Side-chain replacements in a nanobody against an ArsR-type protein

The surface covered by this nanobody was a set of helices and an adjoining loop on the HTH ArsR-type domain-containing protein of Dictyobacter kobayashii. Nothing was measured in a laboratory: both the structures and the effects of each replacement were computed.

Target sequence: MDASQIATLFSMLSDPTRLQVLHALLYAPTGELCVCDLAAGLGRDDTTISHQLRVLRQHKVVAMRKVGRVVYYRLVDEHIRQLLCMGQDHIQEEHVSGGTLDREVLQ

Starting nanobody: QVQLQESGGGLVQAGGSLRLSCAASGNTSSIYAMGWYRQAPGKEREFVAGILSYGFIYYADSVKGRFTISRDNAKNTVYLQMNSLKPEDTAVYYCAVLLRVTRLGGTDADYWGQGTQVTVSS

The two are predicted to dock like this:
């Protein structure tokens, strides 16, 4: 296991603005969104969103596709989608017990 | 264990307006997204508009600028304000709820309403 590479991947997910971008892409009806739609949907300016997408693309978390003058972004693969889903599922789980939740039981 | 109740459909002249409502009840604390889909005769169900629990809003290109989705968090209710209606908007409109992460669109929603007919006459 390359701990440095894995740590870098998780650092991409630790920023609230980047997480909002990733969650918007996760739910996107067509699987992708352009910069202007992401910015409008998040109530942020285009420059801020473009910067976050560039960082995510550099670290291979998102991929882009051009259609004419418009650039669309999507989550790069199913592994990234699954990682975001697992994080969301964990946060939503009701953790009940006198101590530690046994994760093996949650199947 | 989420129940959805749509209302507000009907017959309207082209250029007119309608407001759809969808109230969610039951176990609503885990709702991630709510949205509207529509299905015209002979066509596949298509995404219209959606809103995430954190306020991110999506619109299909065909309705941008004419339809507005909004949410009343206190009532777990979403609304679809449909302005400048066209005959092409004629369809059964379905409310949908996502409890888990799936892409909005298609038939992947966790719960569906019964649908409400919208008919736009020319």
């Amino acid at each position: 296991m390359d701990a440095s590479q894995i740590a870098t991947l998780f650092s991409m997910l630790s920023d609230p603005t980047r997480l909002q971008v990733l969650h918007a892409l996760l739910y996107a009806p067509t699987g992708e969104l352009c910069v202007c739609d992401l910015a409008a949907g998040l109530g942020r300016d285009d420059t801020t969103i473009s910067h976050q997408l560039r960082v995510l693309r550099q670290h291979k978390v998102v991929a882009m596709r051009k259609v004419g003058r418009v650039v669309y972004y999507r989550l790069v693969d199913e592994h990234i989608r699954q990682l975001l889903c697992m994080g969301q599922d964990h946060i939503q789980e009701e953790h009940v017990s006198g101590g530690t939740l046994d994760r093996e039981v949650l199947q | 264990q989420v129940q959805l109740q749509e209302s507000g459909g009907g017959l309207v002249q082209a250029g007119g307006s309608l407001r759809l409502s969808c109230a969610a009840s039951g176990n609503t604390s885990s709702i991630y997204a709510m949205g509207w889909y529509r299905q015209a005769p002979g066509k596949e169900r298509e995404f219209v508009a959606g809103i995430l629990s954190y306020g991110f809003i999506y619109y299909a290109d065909s309705v941008k600028g004419r339809f507005t989705i909004s949410r009343d968090n206190a009532k777990n209710t979403v609304y679809l304000q449909m302005n400048s209606l066209k005959p092409e908007d004629t369809a059964v409109y379905y409310c949908a709820v996502l409890l888990r992460v799936t892409r909005l669109g298609g038939t992947d929603a966790d719960y569906w309403g019964q649908g409400t007919q919208v008919t736009v006459s020319s």

Residues were numbered sequentially along each chain, without an antibody numbering scheme. In the starting model, all three binding loops (CDR1, CDR2 and CDR3) gathered around target Tyr27, while the binder's framework residue Phe47 rested on target Pro29. Each variant was made from the best design so far and compared with it.

The first variant had threonine in place of Leu52 in CDR2 and tyrosine in place of Arg100 in CDR3, and the predicted verdict was an impaired binder. Leu52 had rested against target Tyr27, which Arg100 only grazed. The variant could not be placed reliably on the target, so its contacts offered no explanation, and both replacements were dropped.

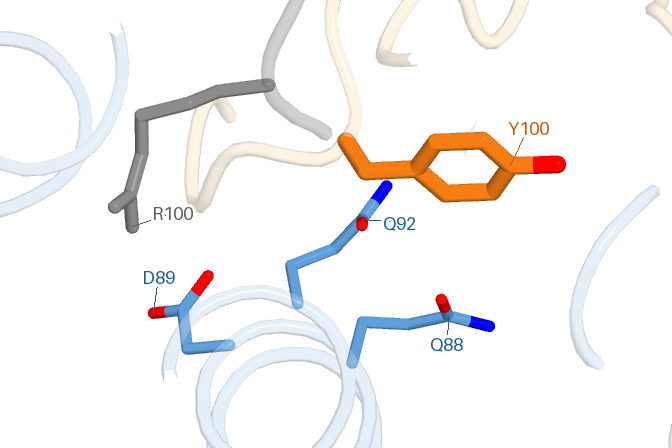
Tyrosine in place of Arg100 is shown with target Gln88, Asp89 and Gln92, with the old side chain gray, the new one orange and target residues blue. Only one of the repeated predictions is pictured each time, with dashes for its possible hydrogen bonds; the discussion ignores those that don't recur across predictions.

Introducing phenylalanine in place of Tyr54 and leucine in place of Val101 raised predicted binding. In CDR2, Tyr54 had only brushed target Gln88, whereas phenylalanine settled against target Gln20, His23 and Leu42. In CDR3, leucine kept valine's contacts with target Leu26, Tyr27, Cys85 and Gln88 and also reached Leu84. Either may have helped by burying more nonpolar surface, and both were carried forward.

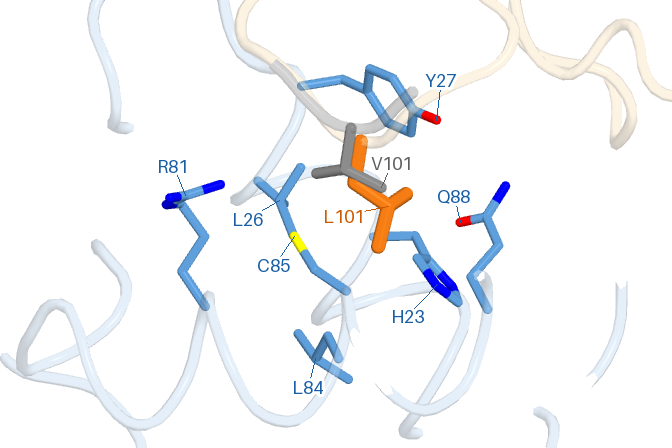
Leucine in place of Val101 is shown with target Leu26, Tyr27, Leu84, Cys85 and Gln88.

Predicted binding was next examined for leucine in place of Phe56, and the result was a large loss. This CDR2 ring had covered target Ala24, Leu33, Leu38, Gly41 and Leu42, and without it the model found no dependable arrangement. Leucine was probably too small to span that hydrophobic patch, and Phe56 stayed.

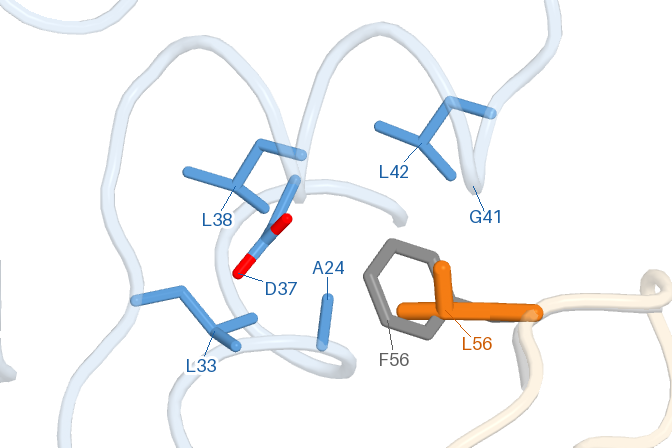
Leucine in place of Phe56 is shown with target Ala24, Leu33, Leu38, Gly41 and Leu42.

With tryptophan in place of Tyr58 in CDR2, modelled binding came out weaker. Tryptophan still met target Tyr27, Ala28 and Pro29, but lost tyrosine's hydrogen bond to the target Ala24 backbone and its packing against Ala24 and Leu33. The binder shifted, and several CDR3 contacts with target Tyr27 disappeared. A larger ring lacking the hydroxyl apparently fitted poorly, and Tyr58 was retained.

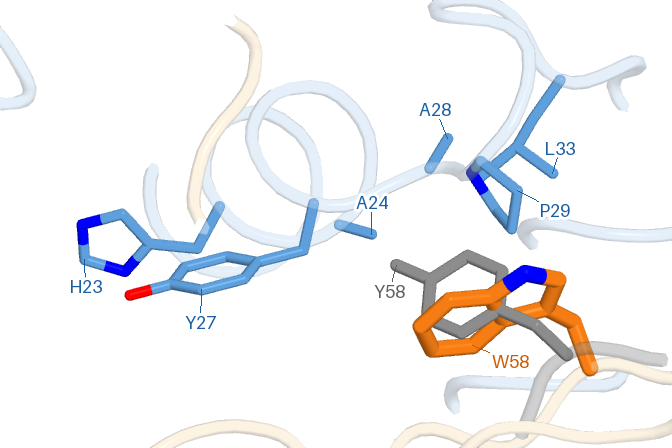
Tryptophan in place of Tyr58 is shown with target Ala24, Tyr27, Pro29 and Leu33.

Given asparagine in place of Leu52 and leucine in place of Phe54, predicted binding went down sharply. Asparagine still touched target Tyr27, but Leu54 held only target His23, giving up Gln20 and Leu42. Elsewhere, binder Arg103 came near the similarly charged target Arg81. Reduced hydrophobic coverage was a plausible cause, though neither replacement could be blamed alone, and neither was kept.

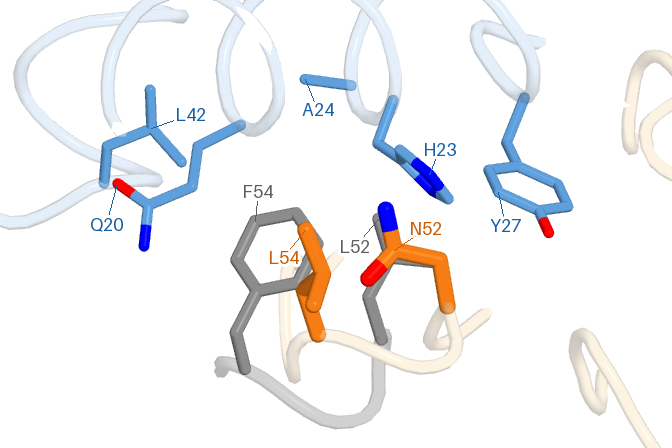
Asparagine in place of Leu52 and leucine in place of Phe54 are shown with target Gln20, His23, Tyr27 and Leu42.

In the variant with valine in place of Thr102, the computed association was stronger than in the best design so far. Both side chains merely skimmed target Leu26 and Tyr27, so contacts did not explain the gain. Valine has threonine's branched shape with a methyl for the hydroxyl, which may have suited this part of CDR3. It was carried forward.

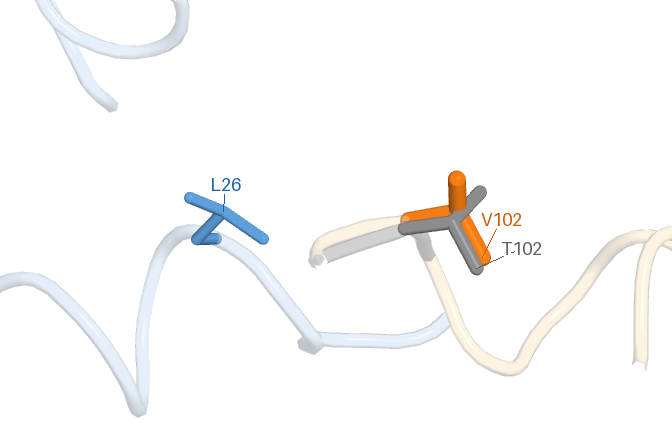
Valine in place of Thr102 is shown with target Leu26.

For proline in place of Leu101, the model's verdict was an impaired binder. Proline touched target Leu26, Tyr27 and Cys85, but lost leucine's packing against target Leu84 and Gln88 and a backbone hydrogen bond to target Arg81. Its short ring probably reached less far and constrained the loop. Leu101 stayed.

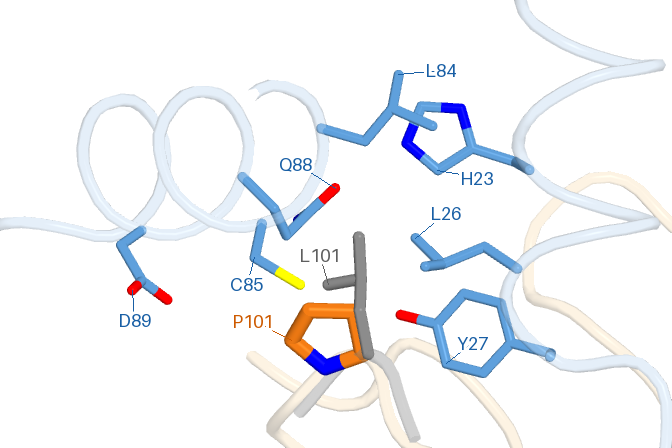
Proline in place of Leu101 is shown with target Leu26, Tyr27, Leu84, Cys85 and Gln88.

Introducing leucine in place of Val102 greatly lowered predicted binding. Valine's faint contacts with target Leu26 and Tyr27 became faint contacts with Tyr27 and Arg81, too little change to explain the loss. Leucine branches farther from the backbone and might have favored a different loop shape. Val102 was retained.

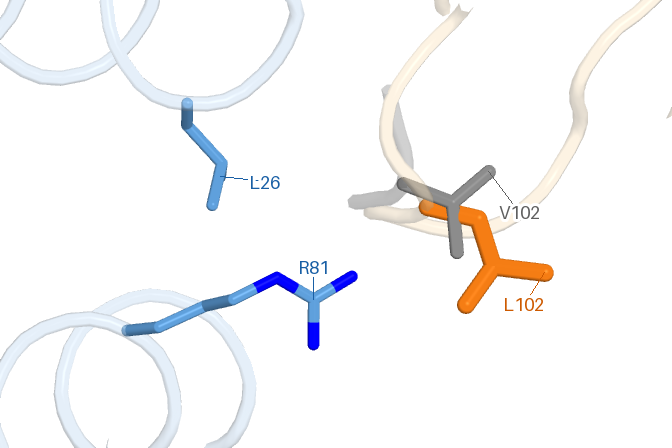
Leucine in place of Val102 is shown with target Leu26 and Arg81.

When binding was computed for asparagine in place of Tyr32, the result was a gain. This CDR1 tyrosine had both leaned on target Gln88 and hydrogen-bonded to it, and asparagine kept only the hydrogen bond. A compact amide may have met this polar partner more comfortably than a bulky ring. Asn32 was carried forward.

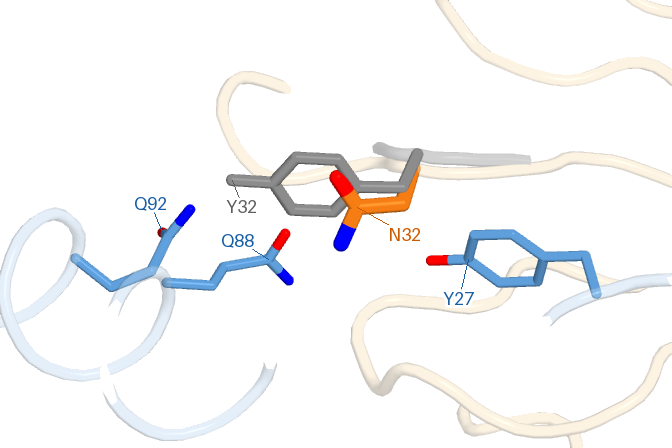
Asparagine in place of Tyr32 is shown with target Tyr27, Gln88 and Gln92.

With aspartate in place of Ser30 and asparagine in place of Leu101, predicted binding came out far weaker. Position 30 in CDR1 hardly reached target Gln92 either way. Asn101 gained a hydrogen bond to target Tyr27 but lost target Leu84 and Gln88, while binder Leu99 and Arg100 lost backbone hydrogen bonds. Burying an amide among nonpolar groups was a likely cost, although the aspartate could have contributed. Both were dropped.

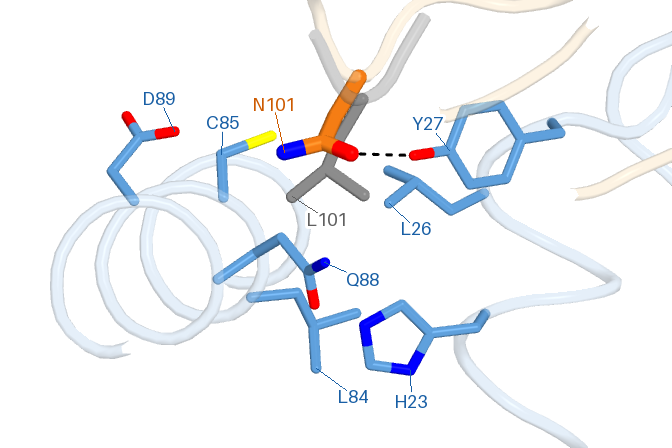
Asparagine in place of Leu101 is shown with target Leu26, Tyr27, Leu84, Cys85 and Gln88.

When tyrosine stood in place of Leu101, expected binding fell steeply. The ring kept target Leu26 and Cys85 but lost Leu84, Gln88 and the backbone hydrogen bond to target Arg81. A larger side chain thus engaged less of the site, suggesting a mismatch in shape or polarity. Leu101 remained.

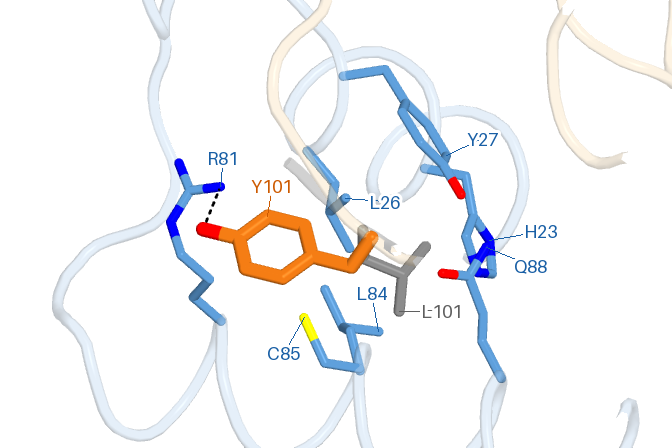
Tyrosine in place of Leu101 is shown with target Leu26, Arg81, Leu84, Cys85 and Gln88.

In the variant with tyrosine in place of Ala33 and glutamine in place of Arg103, the modelled association was far weaker. Glutamine removed a positive charge near target Arg74, but also gave up contact with target Gly31. Tyr33 touched target Tyr27 as alanine had, while several other CDR3 contacts vanished. The added CDR1 bulk may have crowded that loop, but the effects were not separated, and neither replacement was kept.

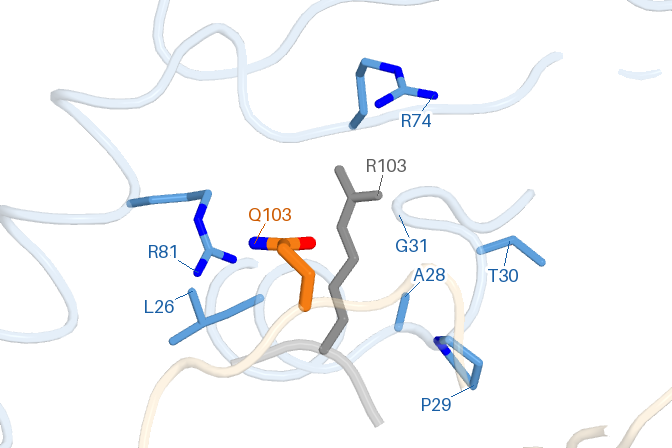
Glutamine in place of Arg103 is shown with target Gly31, Arg74 and Arg81.

For valine in place of Leu99, the predicted verdict was a roughly equivalent binder. The backbone of this CDR3 leucine had hydrogen-bonded to target Gln88, whereas valine made no consistent contact. That bond therefore seemed dispensable, but with no gain, Leu99 stayed.

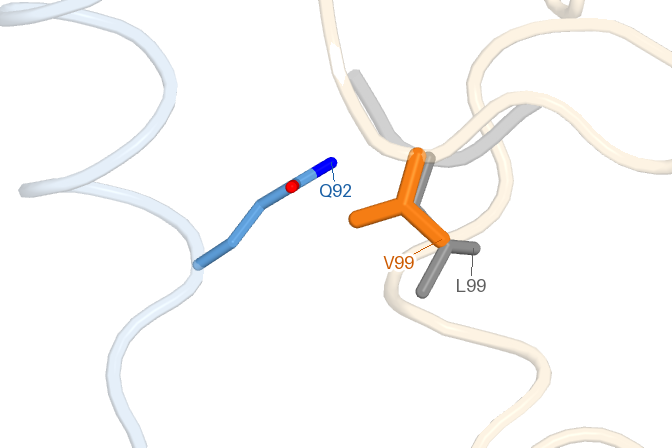
Valine in place of Leu99 is shown with target Gln92.

Introducing threonine in place of Ser30 left predicted binding about the same. Threonine sat against target Gln92, which serine had only grazed. A little more contact at this polar edge apparently added nothing useful, and Ser30 was retained.

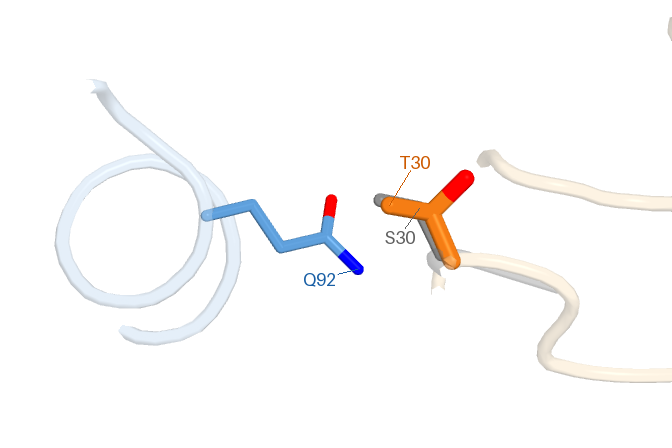
Threonine in place of Ser30 is shown with target Gln92.

Binding was modelled for tyrosine in place of Leu52 together with isoleucine in place of Val102, and the result was a large loss. Tyr52 kept contact with target Tyr27 and added a hydrogen bond to its backbone, while Ile102 remained peripheral. However, binder Asn32 lost target Gln88, Ala33 lost target Tyr27, and Phe54 lost target Gln20. The larger ring may have displaced its neighbors, though isoleucine could also have mattered. Both were dropped.

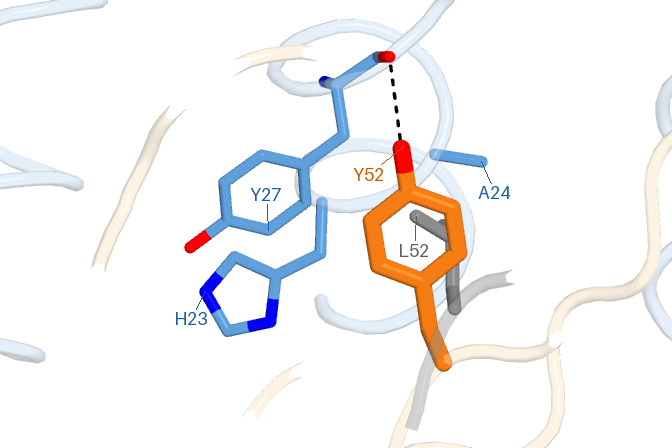
Tyrosine in place of Leu52 is shown with target His23, Ala24 and Tyr27.

With aspartate in place of Leu52, computed binding came out far weaker. Aspartate still touched target Tyr27 and gained a hydrogen bond to target His23, but binder Phe54, Tyr58 and Leu98 lost packing against target Leu42, Leu33 and Tyr27, respectively. The new bond probably could not repay the cost of stripping water from a charged group. Leu52 stayed.

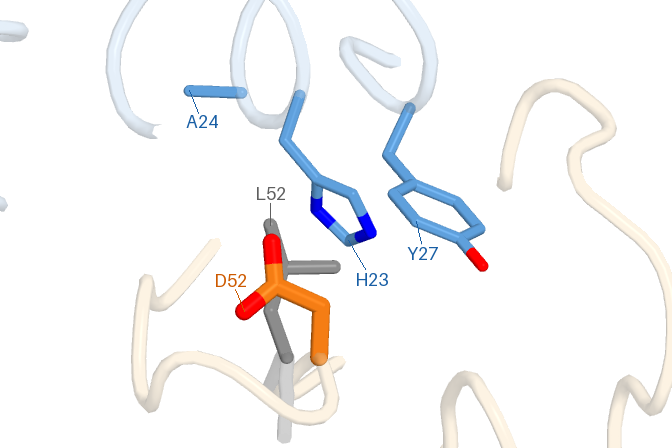
Aspartate in place of Leu52 is shown with target His23, Ala24 and Tyr27.

Given phenylalanine in place of Leu101 and alanine in place of Gly105, predicted binding dropped sharply. Phenylalanine kept leucine's packing partners and added target His23 and Tyr27, while alanine pressed more closely on target Pro29. Backbone hydrogen bonds from position 101 to target Arg81 and from binder Leu99 to target Gln88 were lost. Either the bulkier ring or the loss of glycine's flexibility might have strained CDR3, and neither replacement was kept.

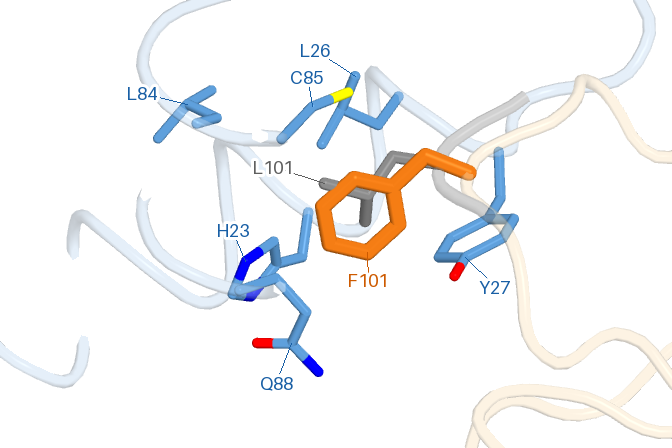
Phenylalanine in place of Leu101 is shown with target His23, Leu26, Tyr27, Leu84, Cys85 and Gln88.

The best design overall carried Asn32, Phe54, Leu101 and Val102. It was predicted to bind far better than the starting nanobody, with a confidently modelled interface.

Final sequence: QVQLQESGGGLVQAGGSLRLSCAASGNTSSINAMGWYRQAPGKEREFVAGILSFGFIYYADSVKGRFTISRDNAKNTVYLQMNSLKPEDTAVYYCAVLLRLVRLGGTDADYWGQGTQVTVSS

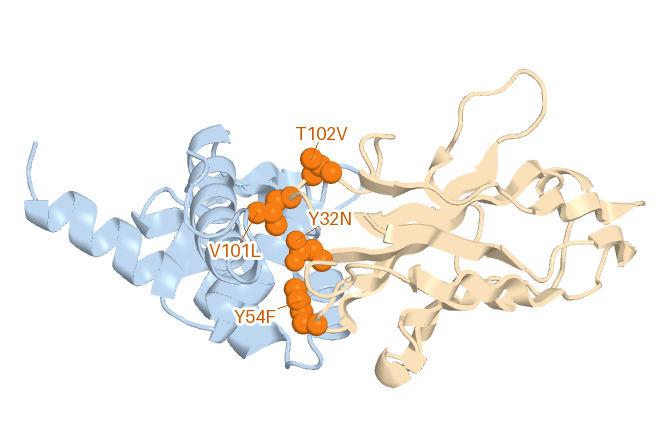
The whole final complex is shown with the target pale blue, the binder pale orange and the side chains that differ from the start as orange spheres.

Taken together, the predictions favored a binder that surrounded target Tyr27 with nonpolar side chains at Ala33, Leu52, Leu98 and Leu104, supported by backbone hydrogen bonds from binder Arg100 and Leu104. In CDR2 they favored aromatic rings: Phe56 over the target's leucine-rich patch, Tyr58 hydrogen-bonded to the target Ala24 backbone, and probably Phe54, although it was never changed alone. In CDR3, leucine at 101 best suited the site around target Leu26, Leu84 and Cys85, and valine was preferred at 102 despite scant contact. In CDR1, a small polar residue at 32 suited target Gln88.

The predictions disfavored a negative charge at binder position 52, leucine at 56 or 102, tryptophan at 58, and proline or tyrosine at 101. Larger rings at 33 and 52, and asparagine or phenylalanine at 101, also fared poorly, though only in paired replacements. Added contacts or hydrogen bonds did not ensure better predicted binding, and the favored designs preserved the close fit around target Tyr27.